Student: The target is a YqzH family protein from Bacillaceae: MEKKLVYKMIRNGFLQYNHLAESLPLTEADYEELFDEVRKRMDRDVEPDLHEIVQDIIYDYLTEKGSPW

The starting nanobody, numbered sequentially along its chain, is: QVQLVESGGGLVQAGGSLRLSCAASGYISRILIMGWFRQAPGKEREGVAAMKILNGRTLYADSVKGRFTISRDKGKNTVYLQMDSLKPEDTATYYCAALVLDSDGRAELHWGQGTQVTVSS

Folding the sequences together gives this model.
């Protein structure tokens, strides 16, 4: 799985949360963590869809770290 | 605009149960996460429980895990907080809150008016 492609998908996916993402700037370590989770789900799921997995991981990350809960 | 209306608060003895409801209306298609905070007099408002609206995953404060359960009606924009094994320290004003994504891509926290929960010994 191409790391450069997935990093680009992560960055582009964050653009739909533009201002929320600006308040939570992703570090290199964050990209590595998100990429590792994408890889794990791609390997685990029966019929994985890379785009759907990346979108869900971004959503989970933002609602976990970007929310006041 | 998103409007949140809480209900279900009241007075209950320790060990008892209450169920809170929060109904959302308005521009609700952009709600990312919805849940509950509480604030006791003289204390900071603290998160209690939340539900990630798109995937149903939940978050709980450690102090309420195993006692409180957040849920929602399928197809409705109402979340519930089932509060079991209530303790006097759960006494607070409980606020429904929603993190809403606006048209500019900003996430904004919206608050209900609050409902009082009082747990007596």
């Amino acid at each position: 799985m191409e790391k450069k492609l997935v990093y680009k998908m992560i960055r582009n996916g964050f653009l739909q949360y533009n201002h929320l993402a600006e308040s939570l700037p992703l570090t290199e370590a964050d990209y590595e963590e998100l990429f590792d989770e994408v890889r794990k789900r791609m390997d685990r799921d029966v019929e994985p869809d890379l785009h759907e997995i990346v979108q869900d991981i971004i959503y989970d990350y933002l609602t976990e770290k970007g929310s006041p809960w | 605009q998103v409007q949140l209306v809480e209900s279900g608060g009241g007075l209950v003895q320790a060990g008892g149960s209450l169920r809170l409801s929060c109904a959302a209306s308005g521009y609700i298609s952009r709600i990312l996460i919805m849940g509950w905070f509480r604030q006791a007099p003289g204390k900071e408002r603290e998160g209690v429980a939340a539900m990630k609206i798109l995937n149903g995953r939940t978050l709980y404060a450690d102090s309420v895990k195993g006692r409180f359960t957040i849920s929602r009606d399928k197809g409705k924009n109402t979340v519930y907080l089932q509060m079991d094994s209530l303790k006097p320290e759960d006494t607070a004003t409980y606020y429904c809150a929603a993190l809403v994504l606006d048209s500019d891509g900003r996430a904004e926290l919206h608050w209900g008016q609050g409902t009082q929960v009082t747990v007596s010994s």

Tutor: Every structure and change in binding here is computed, not measured.

Student: In the binder, CDR2's Leu54 rests against target Tyr59 and hydrogen-bonds to it through the backbone; CDR3's Leu101 has no steady contact. Would leucine 54 to glycine with leucine 101 to isoleucine improve it?

Tutor: Probably not; predicted binding looks worse. No reliable pose emerges, and neither replacement can be singled out.

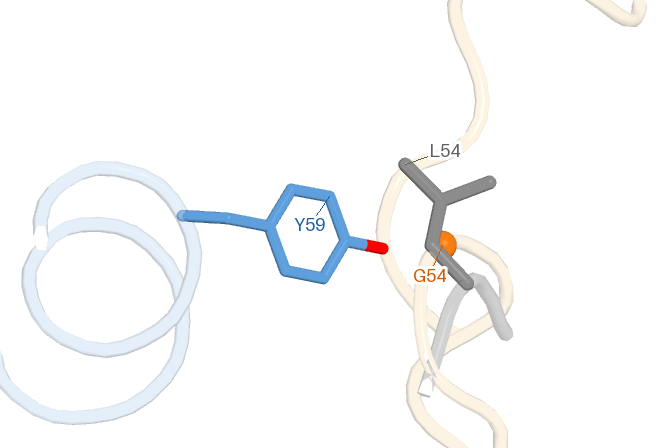
Leucine 54 to glycine beside Tyr59, with old side chains gray, new ones orange and target residues blue. Here and below, any dashes link polar atoms that lie close in one sampled model; the text counts only contacts that most of the models share.

Student: Back on the starting design, CDR3's Gly105 grazes target Tyr17, Asn18 and His19. With leucine 54 to aspartate and glycine 105 to asparagine, would binding stay the same?

Tutor: No, it is predicted to fall sharply. The pose is uncertain; aspartate may suit Tyr59's ring poorly, or asparagine may crowd the loop.

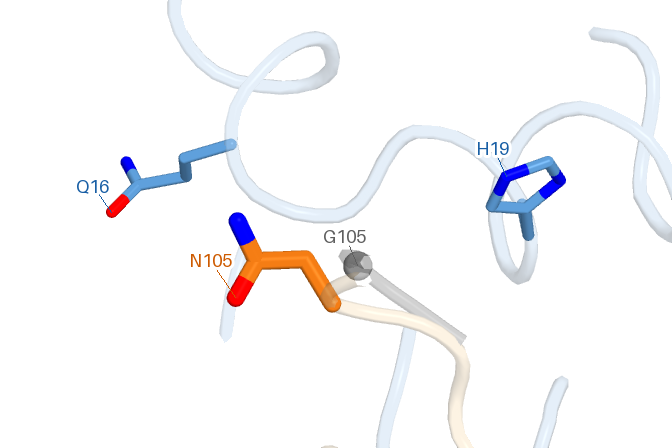
Glycine 105 to asparagine on the earlier pose, near target Gln16 and His19.

Student: CDR1's Gly35 brushes target Trp69, and CDR3's Arg106 leans on target His19. Would glycine 35 to aspartate, glycine 105 to valine and arginine 106 to glutamine help or hurt?

Tutor: Hurt badly, the prediction says. There is no dependable pose, but both glycines may occupy spots too tight for side chains.

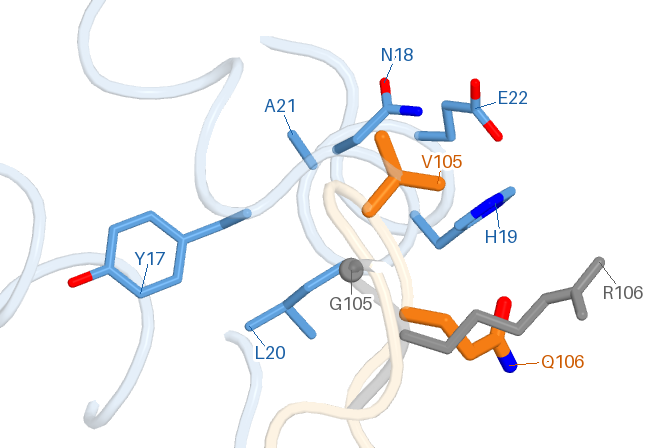
Glycine 105 to valine and arginine 106 to glutamine on the earlier pose, near target Tyr17 through Glu22.

Student: At those same Tyr59 and His19 contacts, do leucine 54 to isoleucine, glycine 105 to valine and arginine 106 to glutamate strengthen or weaken the complex?

Tutor: They greatly weaken the modelled complex, leaving its arrangement unresolved. Every variant replacing Gly105 fares badly, suggesting glycine's flexibility matters, though it never changes alone.

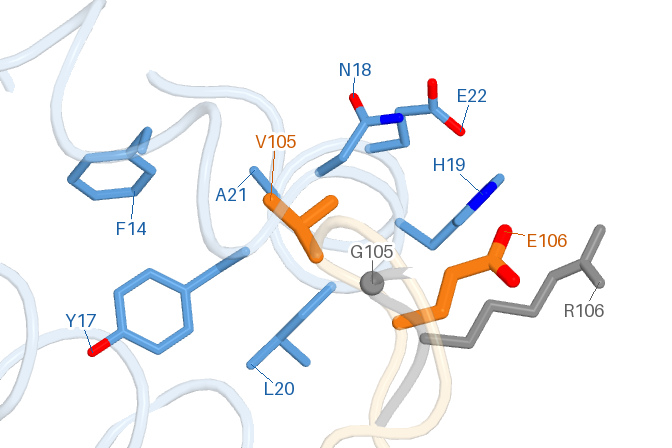
Glycine 105 to valine and arginine 106 to glutamate on the earlier pose, near target Phe14 and Tyr17 through Glu22.

Student: In CDR1, Ile28 has no lasting contact, while Ile33 nestles against target Thr63 and Trp69. Consider isoleucine 28 to threonine with isoleucine 33 to glutamate. Is binding raised, lowered or preserved?

Tutor: Lowered, by prediction. Without a trustworthy pose, the contacts cannot explain why.

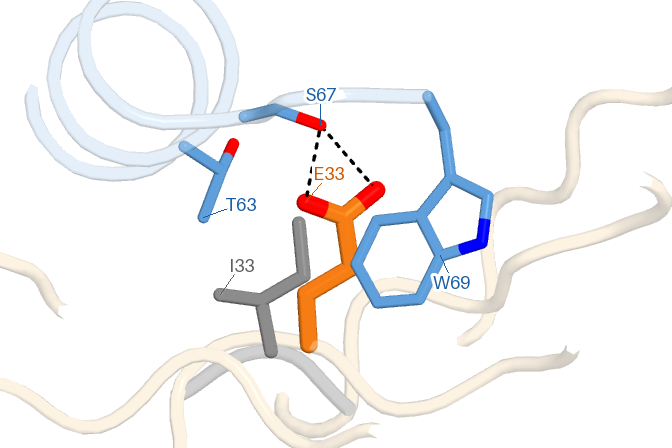
Isoleucine 33 to glutamate near target Thr63, Ser67 and Trp69.

Student: CDR2's Lys52 forms salt bridges with target Asp60 and Glu64, hydrogen-bonds to Thr63 and, like Leu54, touches Tyr59. Imagine lysine 52 to tyrosine with leucine 54 to phenylalanine. How would affinity compare?

Tutor: Lower predicted affinity, with no settled pose. Losing a positive charge beside acidic residues is a plausible cause, as is the added bulk.

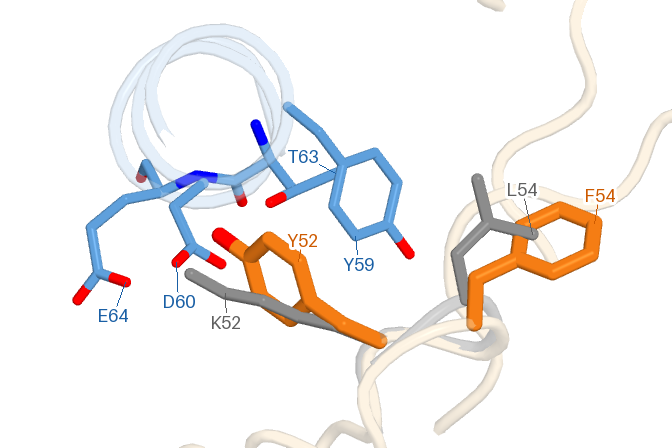
Lysine 52 to tyrosine and leucine 54 to phenylalanine on the earlier pose, near target Tyr59, Asp60, Thr63 and Glu64.

Student: CDR2's Asn55 hydrogen-bonds to target Asp56 and Asp60 and touches Tyr59. Would isoleucine 33 to glutamate, asparagine 55 to serine and arginine 106 to serine make the binder better?

Tutor: Probably not; predicted binding looks unchanged, so the starting design stays. The pose shifts, and Glu33 hydrogen-bonds to target Tyr59 and Ser67 while touching Trp69. Ser55 only skims the target and Ser106 loses steady contact, so gains and losses may cancel.

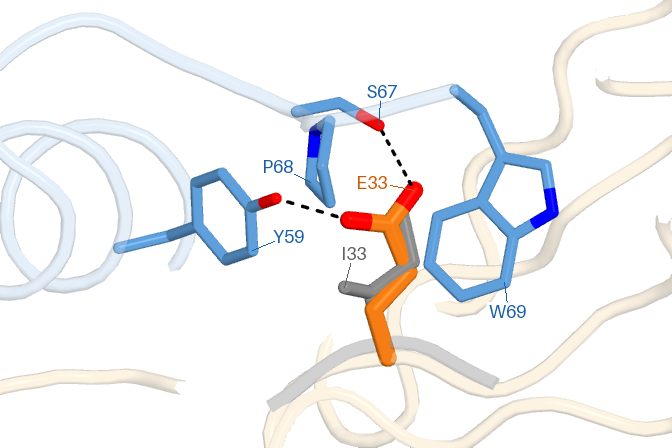
Isoleucine 33 to glutamate near target Tyr59, Ser67, Pro68 and Trp69, with the old binder laid onto the new pose.

Student: CDR3's Ala97 sits against target Trp69. With lysine 52 to leucine, alanine 97 to glutamine and leucine 101 to phenylalanine, would binding stay the same?

Tutor: No, a steep decrease is expected, with no convincing pose. Leucine cannot make Lys52's salt bridges, and glutamine may crowd Trp69.

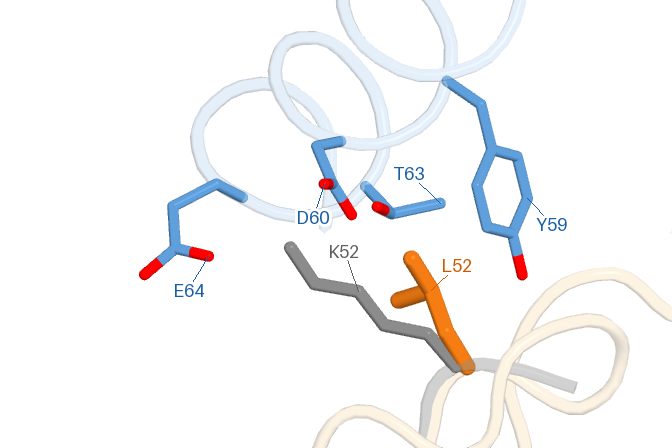
Lysine 52 to leucine on the earlier pose, near target Tyr59, Asp60, Thr63 and Glu64.

Student: CDR2's Arg57 pairs with target Asp56 and Asp60 but lies near the like-charged Arg41. CDR3's Leu109 touches target Pro68 and Trp69. Would arginine 57 to lysine, alanine 97 to valine and leucine 109 to arginine help or hurt?

Tutor: They are predicted to hurt, and the placement is unclear. Lysine keeps the charge, so the cost may lie in disturbing the nonpolar contacts around Trp69.

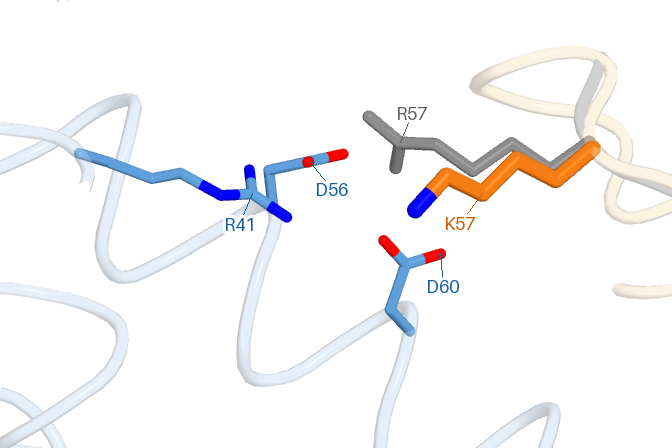
Arginine 57 to lysine on the earlier pose, near target Arg41, Asp56 and Asp60.

Student: CDR1's Met34 lightly touches target Trp69, and CDR3's Leu99 meets target Ser67. Do methionine 34 to tyrosine, arginine 57 to glutamine and leucine 99 to arginine strengthen or weaken the complex?

Tutor: They weaken it markedly in the prediction, and no clear pose remains. Removing Arg57's charge or adding bulk near the target's tail could each contribute.

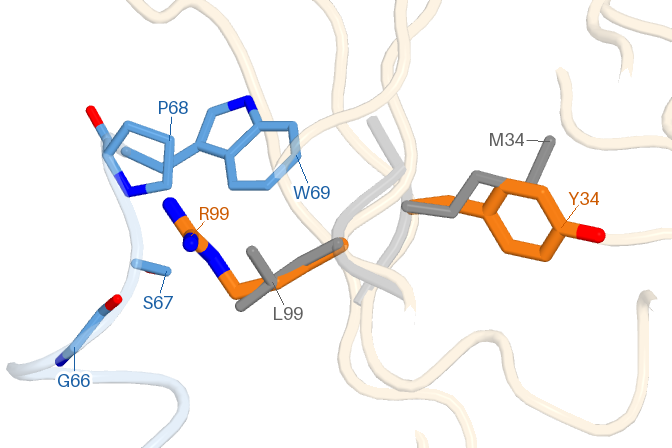
Leucine 99 to arginine and methionine 34 to tyrosine on the earlier pose, near target Gly66 through Trp69.

Student: Consider isoleucine 33 to glutamate, leucine 54 to glycine and arginine 106 to serine, at the Trp69, Tyr59 and His19 contacts respectively. Is binding raised, lowered or preserved?

Tutor: Predicted binding is raised, making this the best design so far. The pose shifts: Glu33 hydrogen-bonds to target Tyr59 and Ser67, binder Leu32 reaches target Leu62, and Lys52 pairs with Asp56. Gly54 makes only faint contact and Ser106 nothing steady. The unchanged step shared Glu33 and Ser106 but had Leu54 and Ser55, so glycine may ease this new fit. Glu33 and Gly54 each appeared in a poorer variant, so context seems to matter.

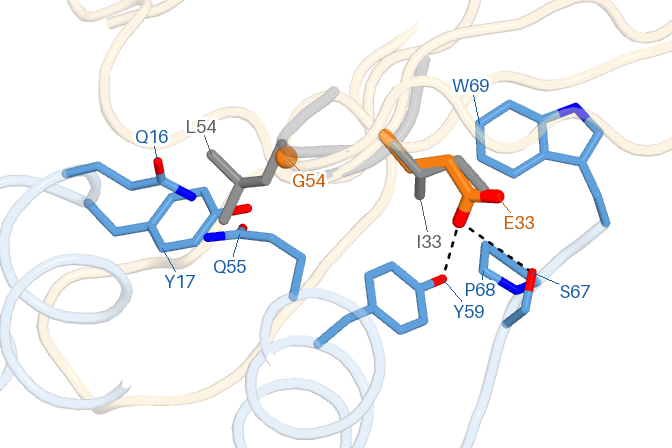
Isoleucine 33 to glutamate and leucine 54 to glycine near target Tyr17, Gln55, Tyr59, Ser67 and Trp69, with the old binder laid onto the new pose.

Student: In that design, CDR1's Tyr27 hydrogen-bonds to target Asn18, and Met34 still brushes Trp69. Imagine tyrosine 27 to glutamine with methionine 34 to leucine. How would affinity compare?

Tutor: Much lower predicted affinity. Gln27 loses the Asn18 bond, perhaps lacking the reach, while Leu34 still grazes Trp69. An effect on the binder's own packing is also possible.

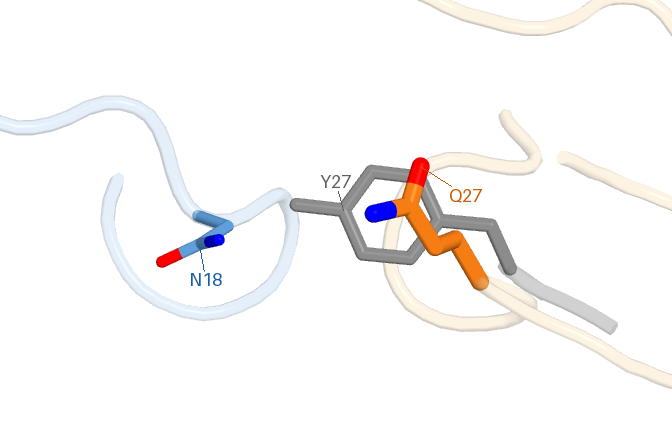
Tyrosine 27 to glutamine near target Asn18.

Student: CDR1's Ile31 skims target Tyr17, Asn55 now hydrogen-bonds to target Asp56 and Glu52's backbone, and Ala97 adjoins Trp69. Would isoleucine 31 to valine, asparagine 55 to valine and alanine 97 to proline improve things?

Tutor: Probably not; predicted binding looks far worse, and the pose is doubtful. Valine cannot supply Asn55's side-chain hydrogen bonds, and proline may distort the strand.

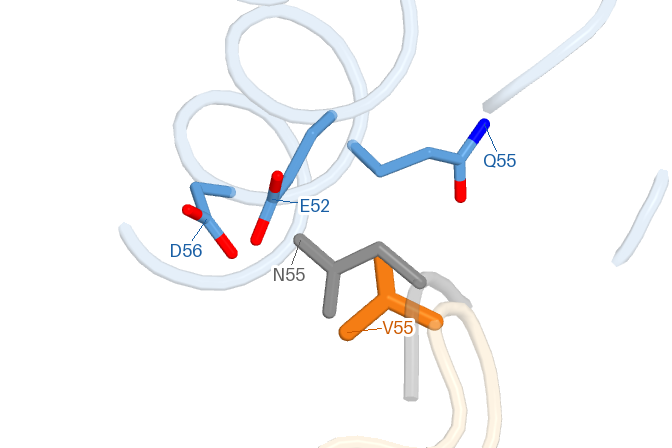
Asparagine 55 to valine near target Glu52, Gln55 and Asp56.

Student: Arg57 now bridges to target Glu52 and Asp56, and Leu99 lies against target Tyr59 and Pro68. With arginine 57 to isoleucine and leucine 99 to tryptophan, would binding stay the same?

Tutor: No, the computed binding drops heavily, without a credible pose. Isoleucine cannot form salt bridges, and tryptophan may be too large.

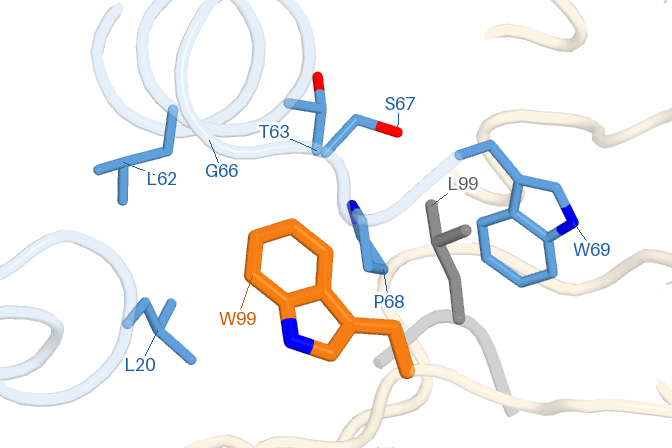
Leucine 99 to tryptophan near target Leu20, Leu62, Thr63 and Gly66 through Trp69.

Student: CDR2's Ala50 also flanks target Trp69. Would alanine 50 to proline with arginine 57 to threonine help or hurt?

Tutor: Hurt considerably, as modelled, with the placement uncertain. Position 57 again loses its charge, and proline may disrupt the backbone beside Trp69.

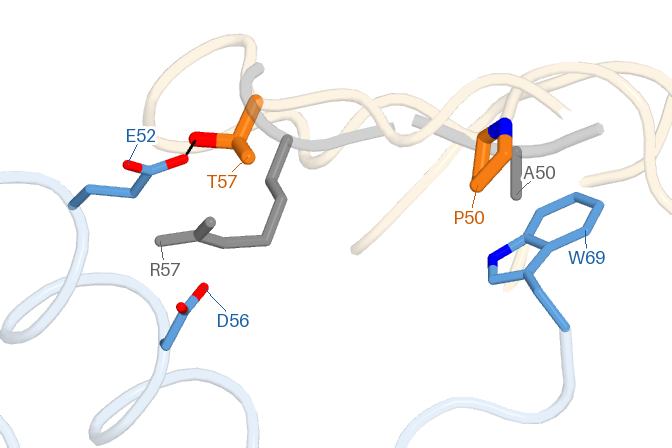
Arginine 57 to threonine and alanine 50 to proline near target Glu52, Asp56 and Trp69.

Student: Lys52 pairs with target Asp56 and touches Tyr59, while Asn55 contacts target Glu52, Gln55 and Asp56. Do lysine 52 to arginine and asparagine 55 to serine strengthen or weaken the complex?

Tutor: They strengthen the predicted complex, and both carry forward. Arg52 bridges to both Asp56 and Asp60, while Ser55 keeps a hydrogen bond to Asp56, though Arg57 loses its bridge to target Glu52. Arginine's broad charged group may suit the two aspartates, but this step doesn't separate the replacements.

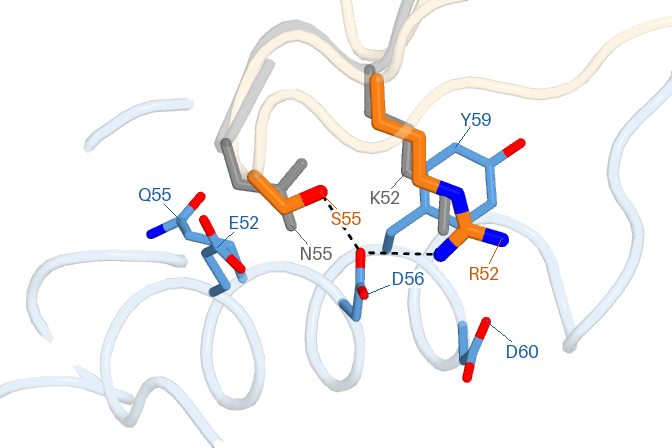
Lysine 52 to arginine and asparagine 55 to serine near target Glu52, Gln55, Asp56, Tyr59 and Asp60.

Student: Gly54 grazes target Tyr17, His51 and Gln55, and Leu99 still meets Tyr59 and Pro68. Consider glycine 54 to phenylalanine with leucine 99 to aspartate. Is binding raised, lowered or preserved?

Tutor: Greatly lowered, by prediction. Phe54 gains contact with target Gln16, Tyr17 and Gln55, but Asp99 loses Tyr59, and binder Leu32 loses Leu62. A charge in that nonpolar patch is probably costly, though phenylalanine may share the blame.

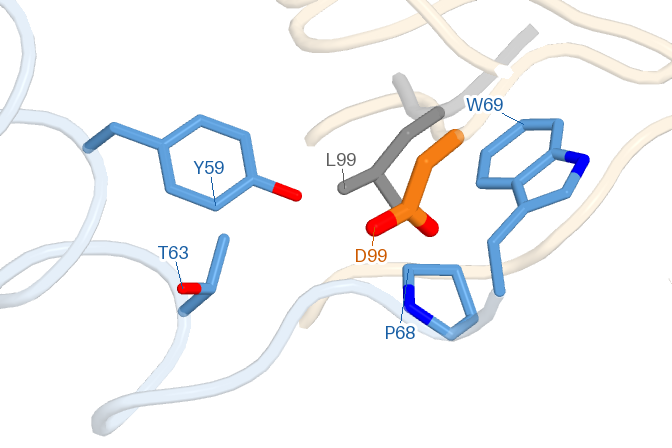
Leucine 99 to aspartate near target Tyr59, Thr63, Pro68 and Trp69.

Student: Which design is best overall?

Tutor: The one with Glu33, Arg52, Gly54, Ser55 and Ser106. It is predicted to bind far better than the start, with moderate confidence in its interface: QVQLVESGGGLVQAGGSLRLSCAASGYISRILEMGWFRQAPGKEREGVAAMRIGSGRTLYADSVKGRFTISRDKGKNTVYLQMDSLKPEDTATYYCAALVLDSDGSAELHWGQGTQVTVSS

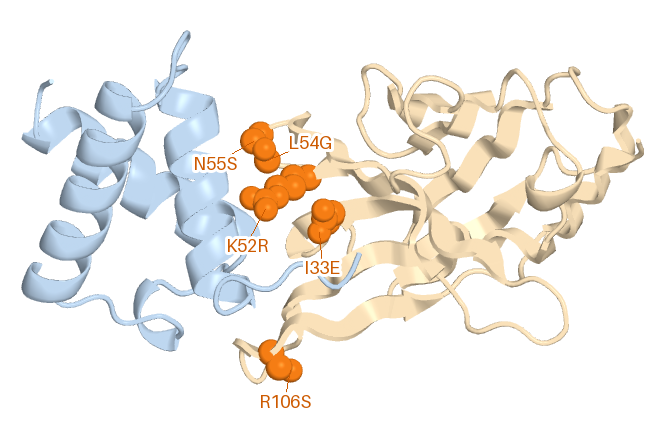
The final complex, with the target pale blue, the binder pale orange and changed side chains as orange spheres.

Student: What does this target want from a binder?

Tutor: The predictions favor enclosing target Trp69 with small Ala50 and Ala97 and hydrophobic Phe37, Leu59 and Leu109, plus backbone hydrogen bonds from Trp36 and Ala49. Binder leucines 32, 99 and 101 cover the patch formed by target Tyr59, Leu62 and Pro68, while Glu33 hydrogen-bonds to Tyr59 and Ser67. The acidic helix carrying Asp56 and Asp60 suits arginines at binder positions 52 and 57 and a small polar residue at 55, with glycine at 54 in this pose.

Although the replacements all came in groups, the predictions lean against uncharged residues at 52 or 57, charge or extra bulk at 99, larger residues or proline at 50 and 97, and giving up Tyr27 or Gly105.